# Substitutions in a minibinder against a rubrerythrin diiron-binding domain-containing protein

The target is a bacterial rubrerythrin diiron-binding domain-containing protein.

Target sequence: MSEQTKQLERLIEVIVRMIPKERQARDVYRDTAAWAPTEMTRILFEHLSLEEEKHESKLQAVLKILQKELAEAKKKSKS

Starting binder sequence: DDDDDIKVIIVLLAIIMKSIERQIKELKILIKQIKKNGSPRTVRRFSSVIQFQIDQLKDKLKAIFNLLKQIKKIKS

This is the structural model for those sequences.
């Protein structure tokens, strides 16, 4: 297995672990907004929850690209 | 195409890092406002929640920075 393949696998593992943490953060912000004492605080935490959804979407995009790169690297090493 | 894919990853991670930096700034401003204007009960409840989120965001920022360093090594 090439060094590039091993490096890609390690990066993929990190991204896979980060994605559920983004979901947890989204839920924490959403829960905090639900009991916020002011409308301004509620709006801020709702905004933070939406930002975490965007972070997850971007990490999913990164994951797809890394998985494509890994598949290409494996084909090259087999030949 | 491989070079373009790596550039996309770098841009996406950089966007996340900028967003995290903004989130930390907003939460620090909120803590100051709560300590200045909040009841003792509000200060206790929100300060610990917000500080925990700031700490989590700082850890996330470090993890993404490390990812960027490793991804740039693939190009070199």
């Amino acid at each position: 297995m090439s060094e590039q393949t091993k490096q890609l696998e390690r990066l993929i593992e990190v991204i896979v672990r980060m994605i559920p943490k983004e979901r947890q953060a989204r839920d924490v912000y959403r829960d905090t907004a639900a009991w916020a004492p002011t409308e301004m605080t509620r709006i801020l935490f709702e905004h933070l929850s939406l930002e975490e959804e965007k972070h997850e979407s971007k990490l999913q995009a990164v994951l797809k690209i890394l998985q494509k790169e890994l598949a290409e690297a494996k084909k090259k090493s087999k030949s | 195409d491989d070079d373009d894919d790596i550039k996309v990853i770098i841009v996406l991670l950089a966007i996340i890092m900028k967003s995290i930096e903004r989130q930390i700034k907003e939460l620090k401003i909120l803590i100051k406002q709560i300590k200045k204007n909040g009841s003792p009960r509000t200060v206790r409840r929100f300060s610990s929640v917000i500080q925990f989120q700031i700490d989590q965001l700082k850890d996330k920022l470090k993890a993404i920075f490390n990812l960027l360093k490793q991804i740039k090594k693939i190009k070199s």

Every structure and outcome here is a computer prediction, with nothing measured in the lab.

## E26H/I74G

Binder E26, in helix 1, rests against target L44, while I74, in helix 2, meets target L8 and L11. Compared with the starting design, our first incumbent, this mutant is predicted to bind about equally well.

Histidine keeps the L44 contact, whereas glycine makes no lasting contact. The side chain at 74 therefore seems dispensable, although the substitutions could offset each other. Only improvements are carried forward, so neither is kept.

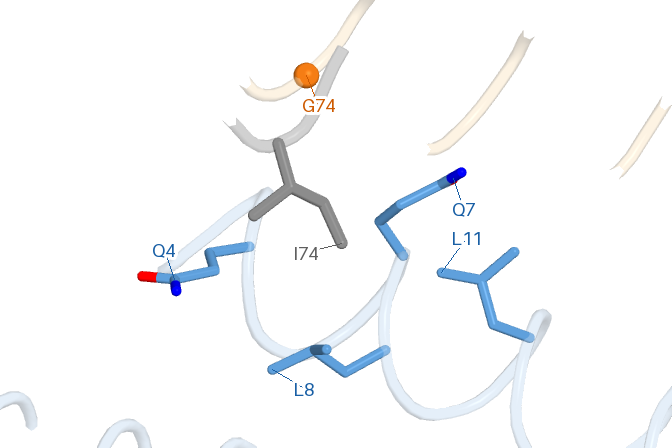
I74G near target L8 and L11, with the old side chain gray, the new residue orange and the target blue. Each close-up shows one of several predicted models, with close polar atoms joined by dashes; the description keeps to bonds found in a majority of the models.

## L13Y/S19N

In helix 1, binder L13 grazes target L59 and V62, and S19 hydrogen-bonds to target E51 and H55. We can read L13Y/S19N as a large loss for predicted binding.

The mutant cannot be placed reliably on the target. Tyrosine may crowd the interface, or asparagine may spoil serine's hydrogen bonds, but we cannot separate the effects.

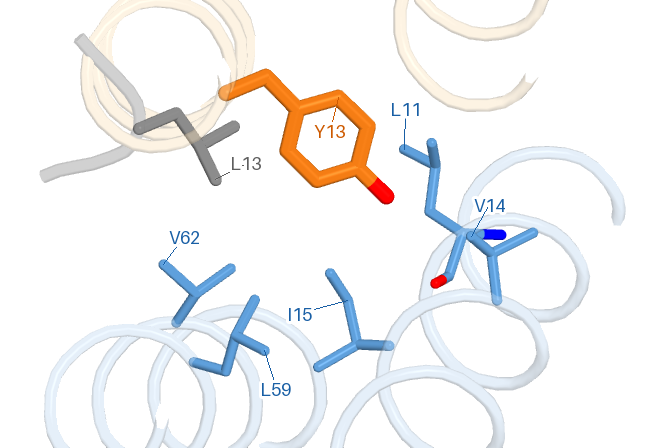
L13Y amid target L11, V14, I15, L59 and V62.

## I20M

Binder I20, in helix 1, only brushes target H55. Predicted affinity stays at about the incumbent's level.

The flexible methionine settles against H55, but binder E26 and L27 lose target L44 and F45, respectively. These changes may cancel, and isoleucine stays.

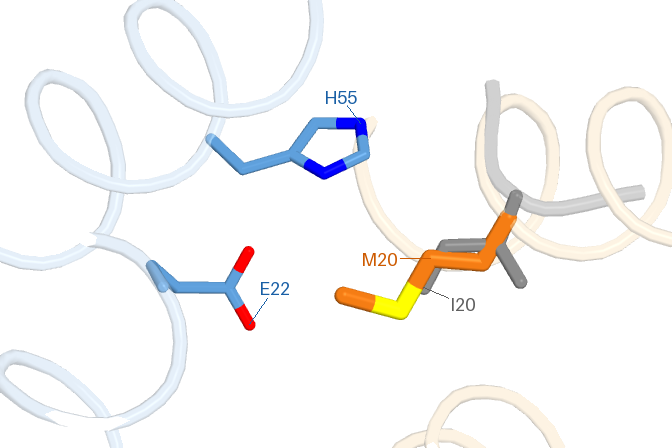
I20M beside target E22 and H55.

## I16F

Binder I16, midway along helix 1, nestles among target H55, K58 and L59. With I16F, modelled binding weakens sharply.

Phenylalanine keeps H55 and L59 but loses K58, as does binder L12, and contacts with target L44 and F45 also thin out. The ring is probably too bulky to let the helix lie flush.

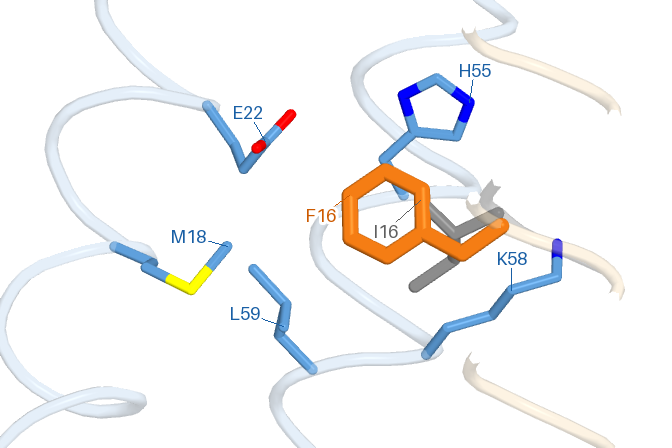
I16F with target H55, K58 and L59.

## L27Y

Binder L27, in helix 1, lies against hydrophobic target residues F45 and L48. In the prediction, L27Y performs far worse than the incumbent.

Tyrosine keeps those partners, but in helix 2, binder F46, V49 and I50 lose target A36, W35 and F45, respectively. The larger, more polar side chain may wedge that helix away.

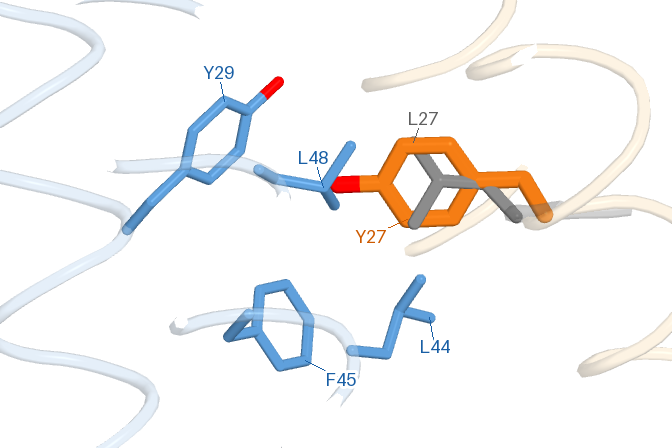
L27Y among target Y29, L44, F45 and L48.

## I71L/I74Q

Near the end of helix 2, binder I71 touches target L11, and I74 touches target L8 and L11. Set against the incumbent, this mutant's computed binding is much worse.

Both new residues merely skim L11, and binder L67 loses target I15. Since glycine was tolerated at 74, the altered branching at 71 is a plausible cause, but so is placing a polar glutamine beside leucines.

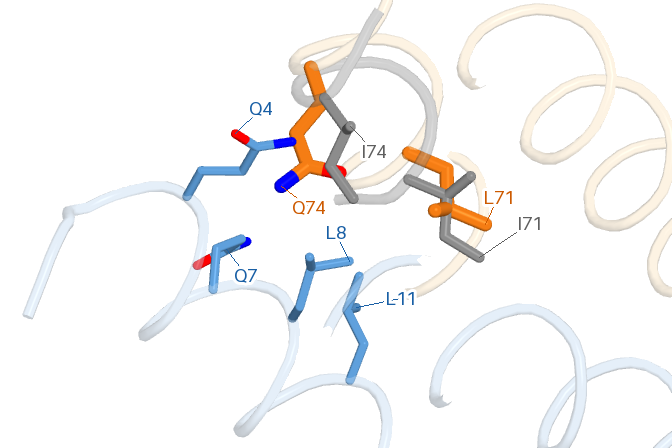
I71L/I74Q near target Q7, L8 and L11.

## I15F/L57I

Binder I15, in helix 1, leans on target K58, while L57, in helix 2, lightly touches target Y29 and E52. The pair amounts to a large loss for predicted binding.

No dependable bound arrangement emerges, so contacts cannot explain the result. The bulky ring or isoleucine's weaker preference for helices could each contribute.

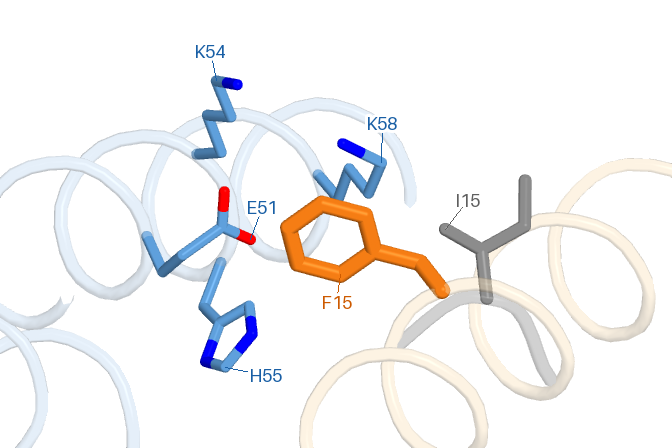
I15F laid onto the earlier design's pose, near target E51, K54, H55 and K58.

## Q70G/K73T

In helix 2, binder Q70 contacts target L11, and K73 has no consistent partner. Predicted affinity improves over the incumbent, and Q70G/K73T is carried forward.

Glycine only grazes target Q7 and L11, threonine hydrogen-bonds to Q7, and binder I71 now reaches target L66. Smaller residues may let this end of the helix settle more snugly, though neither substitution can be credited alone.

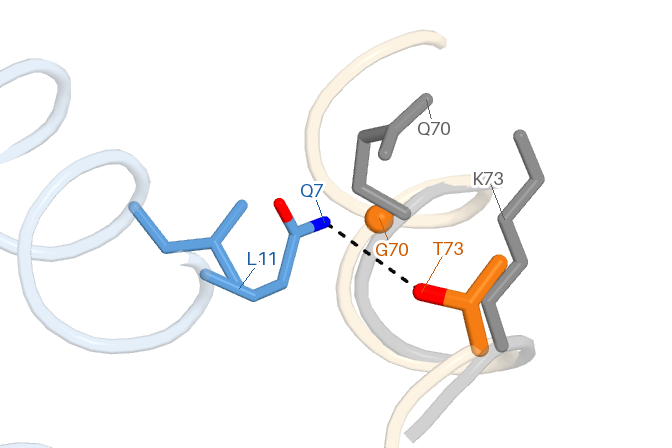
Q70G/K73T facing target Q7 and L11.

## I74L

In the new incumbent, binder I74 meets target Q4, L8 and L11. With I74L, modelled binding holds steady.

Leucine keeps L8 and L11 and trades target Q4 for Q7, a modest change that fits its similar size and hydrophobicity. Isoleucine stays.

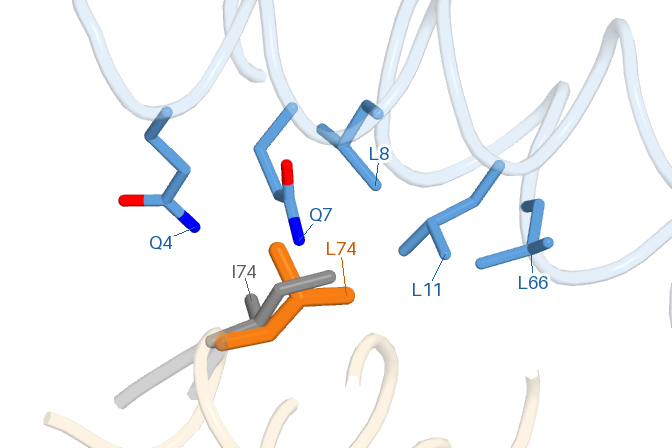
I74L beside target Q4, Q7, L8 and L11.

## S19R

Binder S19 sits against target H55, hydrogen-bonding to it and to E51. S19R is predicted to perform far worse than the incumbent.

Arginine forms a salt bridge with E51, but gives up H55 and brings positive charge near target K54 and K58. The bridge apparently cannot make up for that repulsion and the loss of serine's close fit.

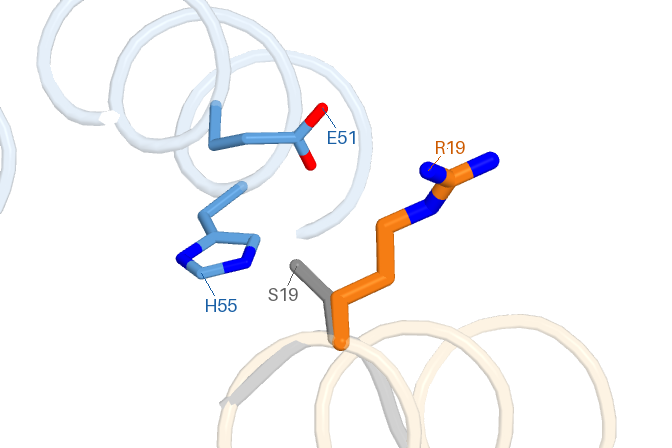
S19R with target E51 and H55.

## S19R/I20L

This mutant replaces the hydrogen-bonding binder S19 together with I20, which just reaches target H55. Measured only by prediction, its binding is judged far worse than the incumbent's.

Arginine bridges to target E51 and now rests on H55, yet remains near target K54, while leucine adds little contact. Binder Q23 switches its hydrogen bond from target E52 to H55. Arginine is the likely cause, given its effect alone.

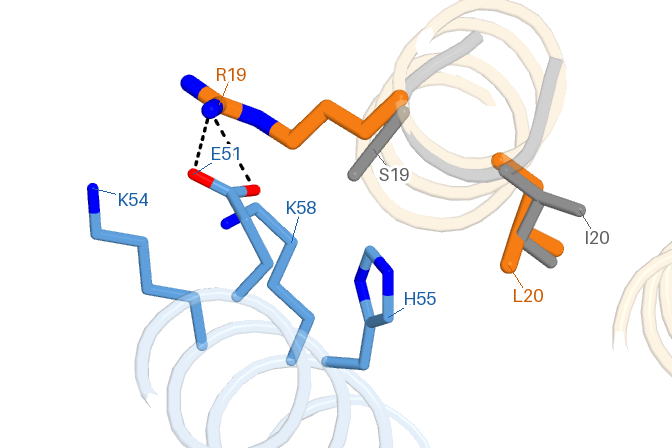
S19R/I20L near target E51, K54, H55 and K58.

## D5N

Early in helix 1, binder D5 touches target I65 and forms a salt bridge with target K68, close to the like-charged E69. D5N proves a non-event for predicted binding and is not kept.

Asparagine retains I65, loses the bridge and hydrogen-bonds to E69. Removing the charge probably sacrifices about as much as it gains.

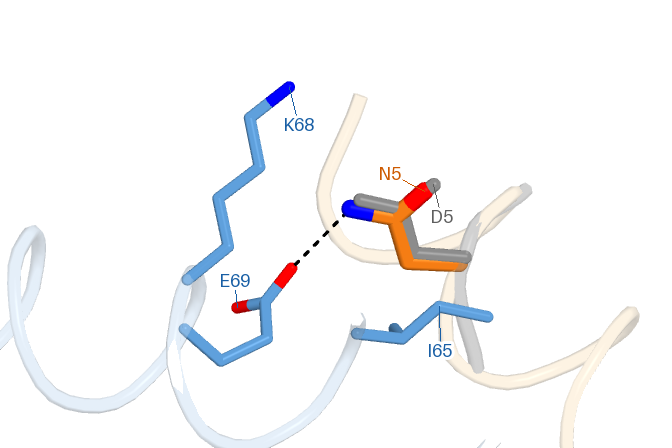
D5N beside target I65, K68 and E69.

## I16Y

Tyrosine now replaces binder I16 in its seat among target H55, K58 and L59. Computed affinity falls far below the incumbent's.

The ring reaches target M18 and hydrogen-bonds to target E22, but leaves K58. Binder L12 also loses K58, and binder I64 loses M18. As with phenylalanine, an aromatic ring seems too large here, even when it finds new partners.

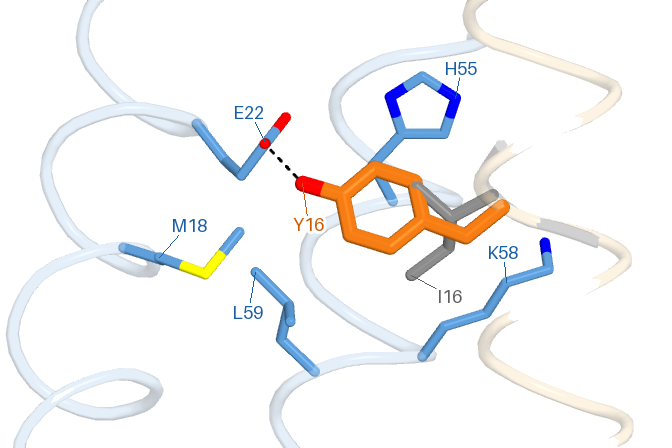
I16Y among target M18, E22, H55, K58 and L59.

## K60R

Binder K60, in helix 2, forms salt bridges with target E22 and E52. With K60R, binding is expected to hold steady.

Arginine preserves those bridges, suggesting that this acidic patch accepts either long, positive side chain. The incumbent keeps lysine.

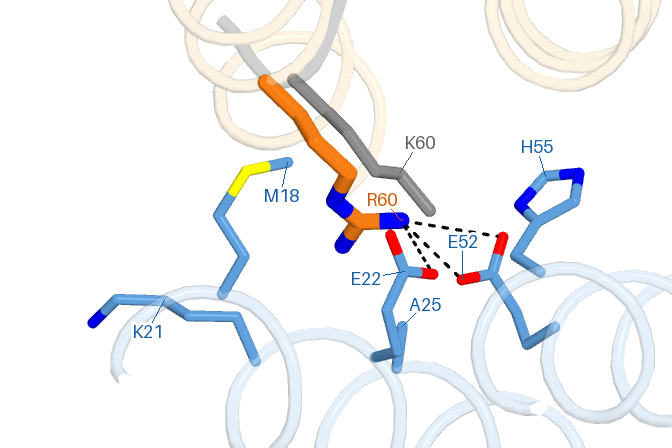
K60R with target E22 and E52.

## Q23M

Binder Q23, in helix 1, lies against target L48 and hydrogen-bonds to target E52. In the prediction, Q23M performs better than the incumbent and replaces it.

Methionine gives up the hydrogen bond but fits against target Y29, L48, E51 and E52. Its flexible, nonpolar chain probably suits a surface formed by an aromatic ring, a leucine and the carbon stems of glutamates.

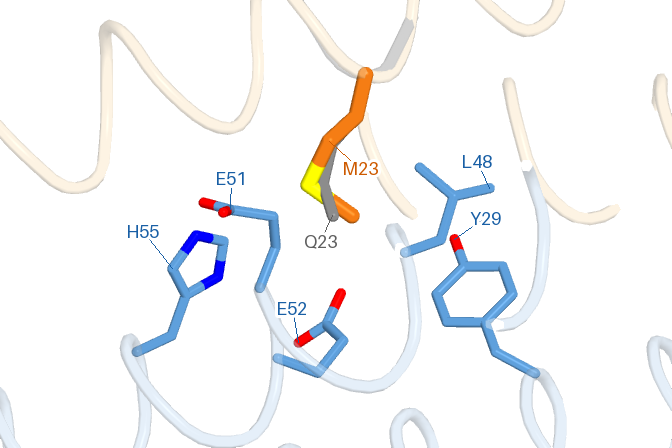
Q23M among target Y29, L48, E51 and E52.

## I9V/E26Q

In helix 1, binder I9 contacts target V62, I65 and L66, and E26 contacts target L44. Compared with the incumbent, this mutant's predicted binding is about the same, so it is not adopted.

The shorter valine loses L66, while binder L13 gains firmer contact with V62, perhaps compensating. Glutamine keeps L44, suggesting that this contact needs no charge.

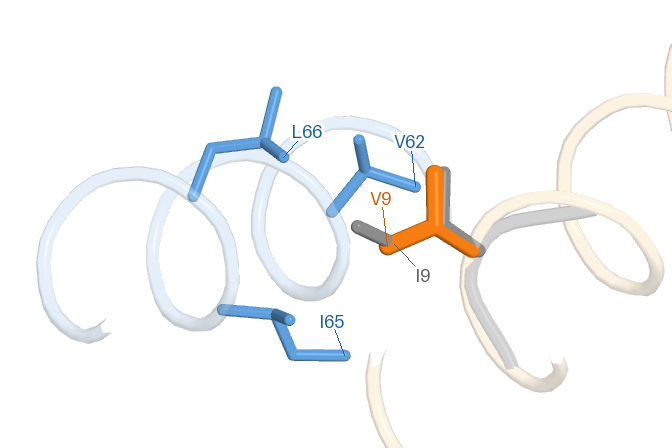
I9V facing target V62, I65 and L66.

## The final design

The best design overall carries Q23M/Q70G/K73T. It is predicted to bind better than the start, with a confidently modelled interface.

Final binder sequence: DDDDDIKVIIVLLAIIMKSIERMIKELKILIKQIKKNGSPRTVRRFSSVIQFQIDQLKDKLKAIFNLLKGIKTIKS

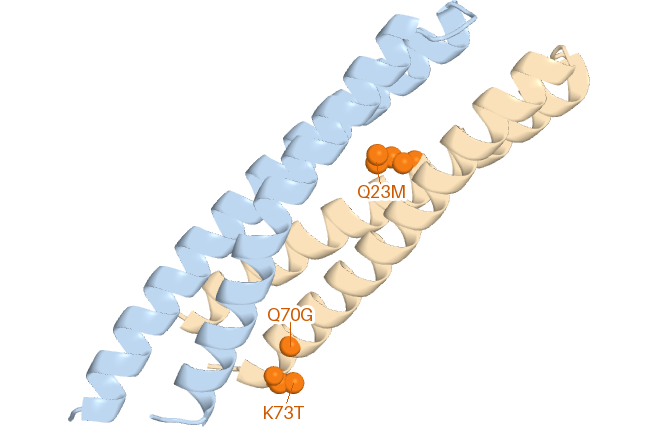
The final complex, with the target pale blue, the binder pale orange and the substituted side chains as orange spheres.

## What this target wants

Along binder helix 1, the predictions favor aliphatic side chains: I9 and L12 against target V62, I16 against target H55, K58 and L59, and L27 and L30 against target F45. Position 19 does best with the small serine, hydrogen-bonded to target E51 and H55, and position 23 prefers methionine to glutamine.

On binder helix 2, the favored design keeps a positive residue at 60 for target E22 and E52, and isoleucine at 71 for target L11 and L66. It pairs glycine at 70 with threonine at 73, which hydrogen-bonds to target Q7. Binder F46 and V49 cover target W35, and binder I64 and L67 cover target M18, though these were never varied.

Binder positions 5, 9, 20, 26 and 74 appear to tolerate conservative changes. The predictions argue against aromatic rings at 16, tyrosine at 27 and arginine at 19, as well as the pairs L13Y/S19N, I15F/L57I and I71L/I74Q. On this surface, they tend to favor a side chain that fits over a larger one offering a new polar bond.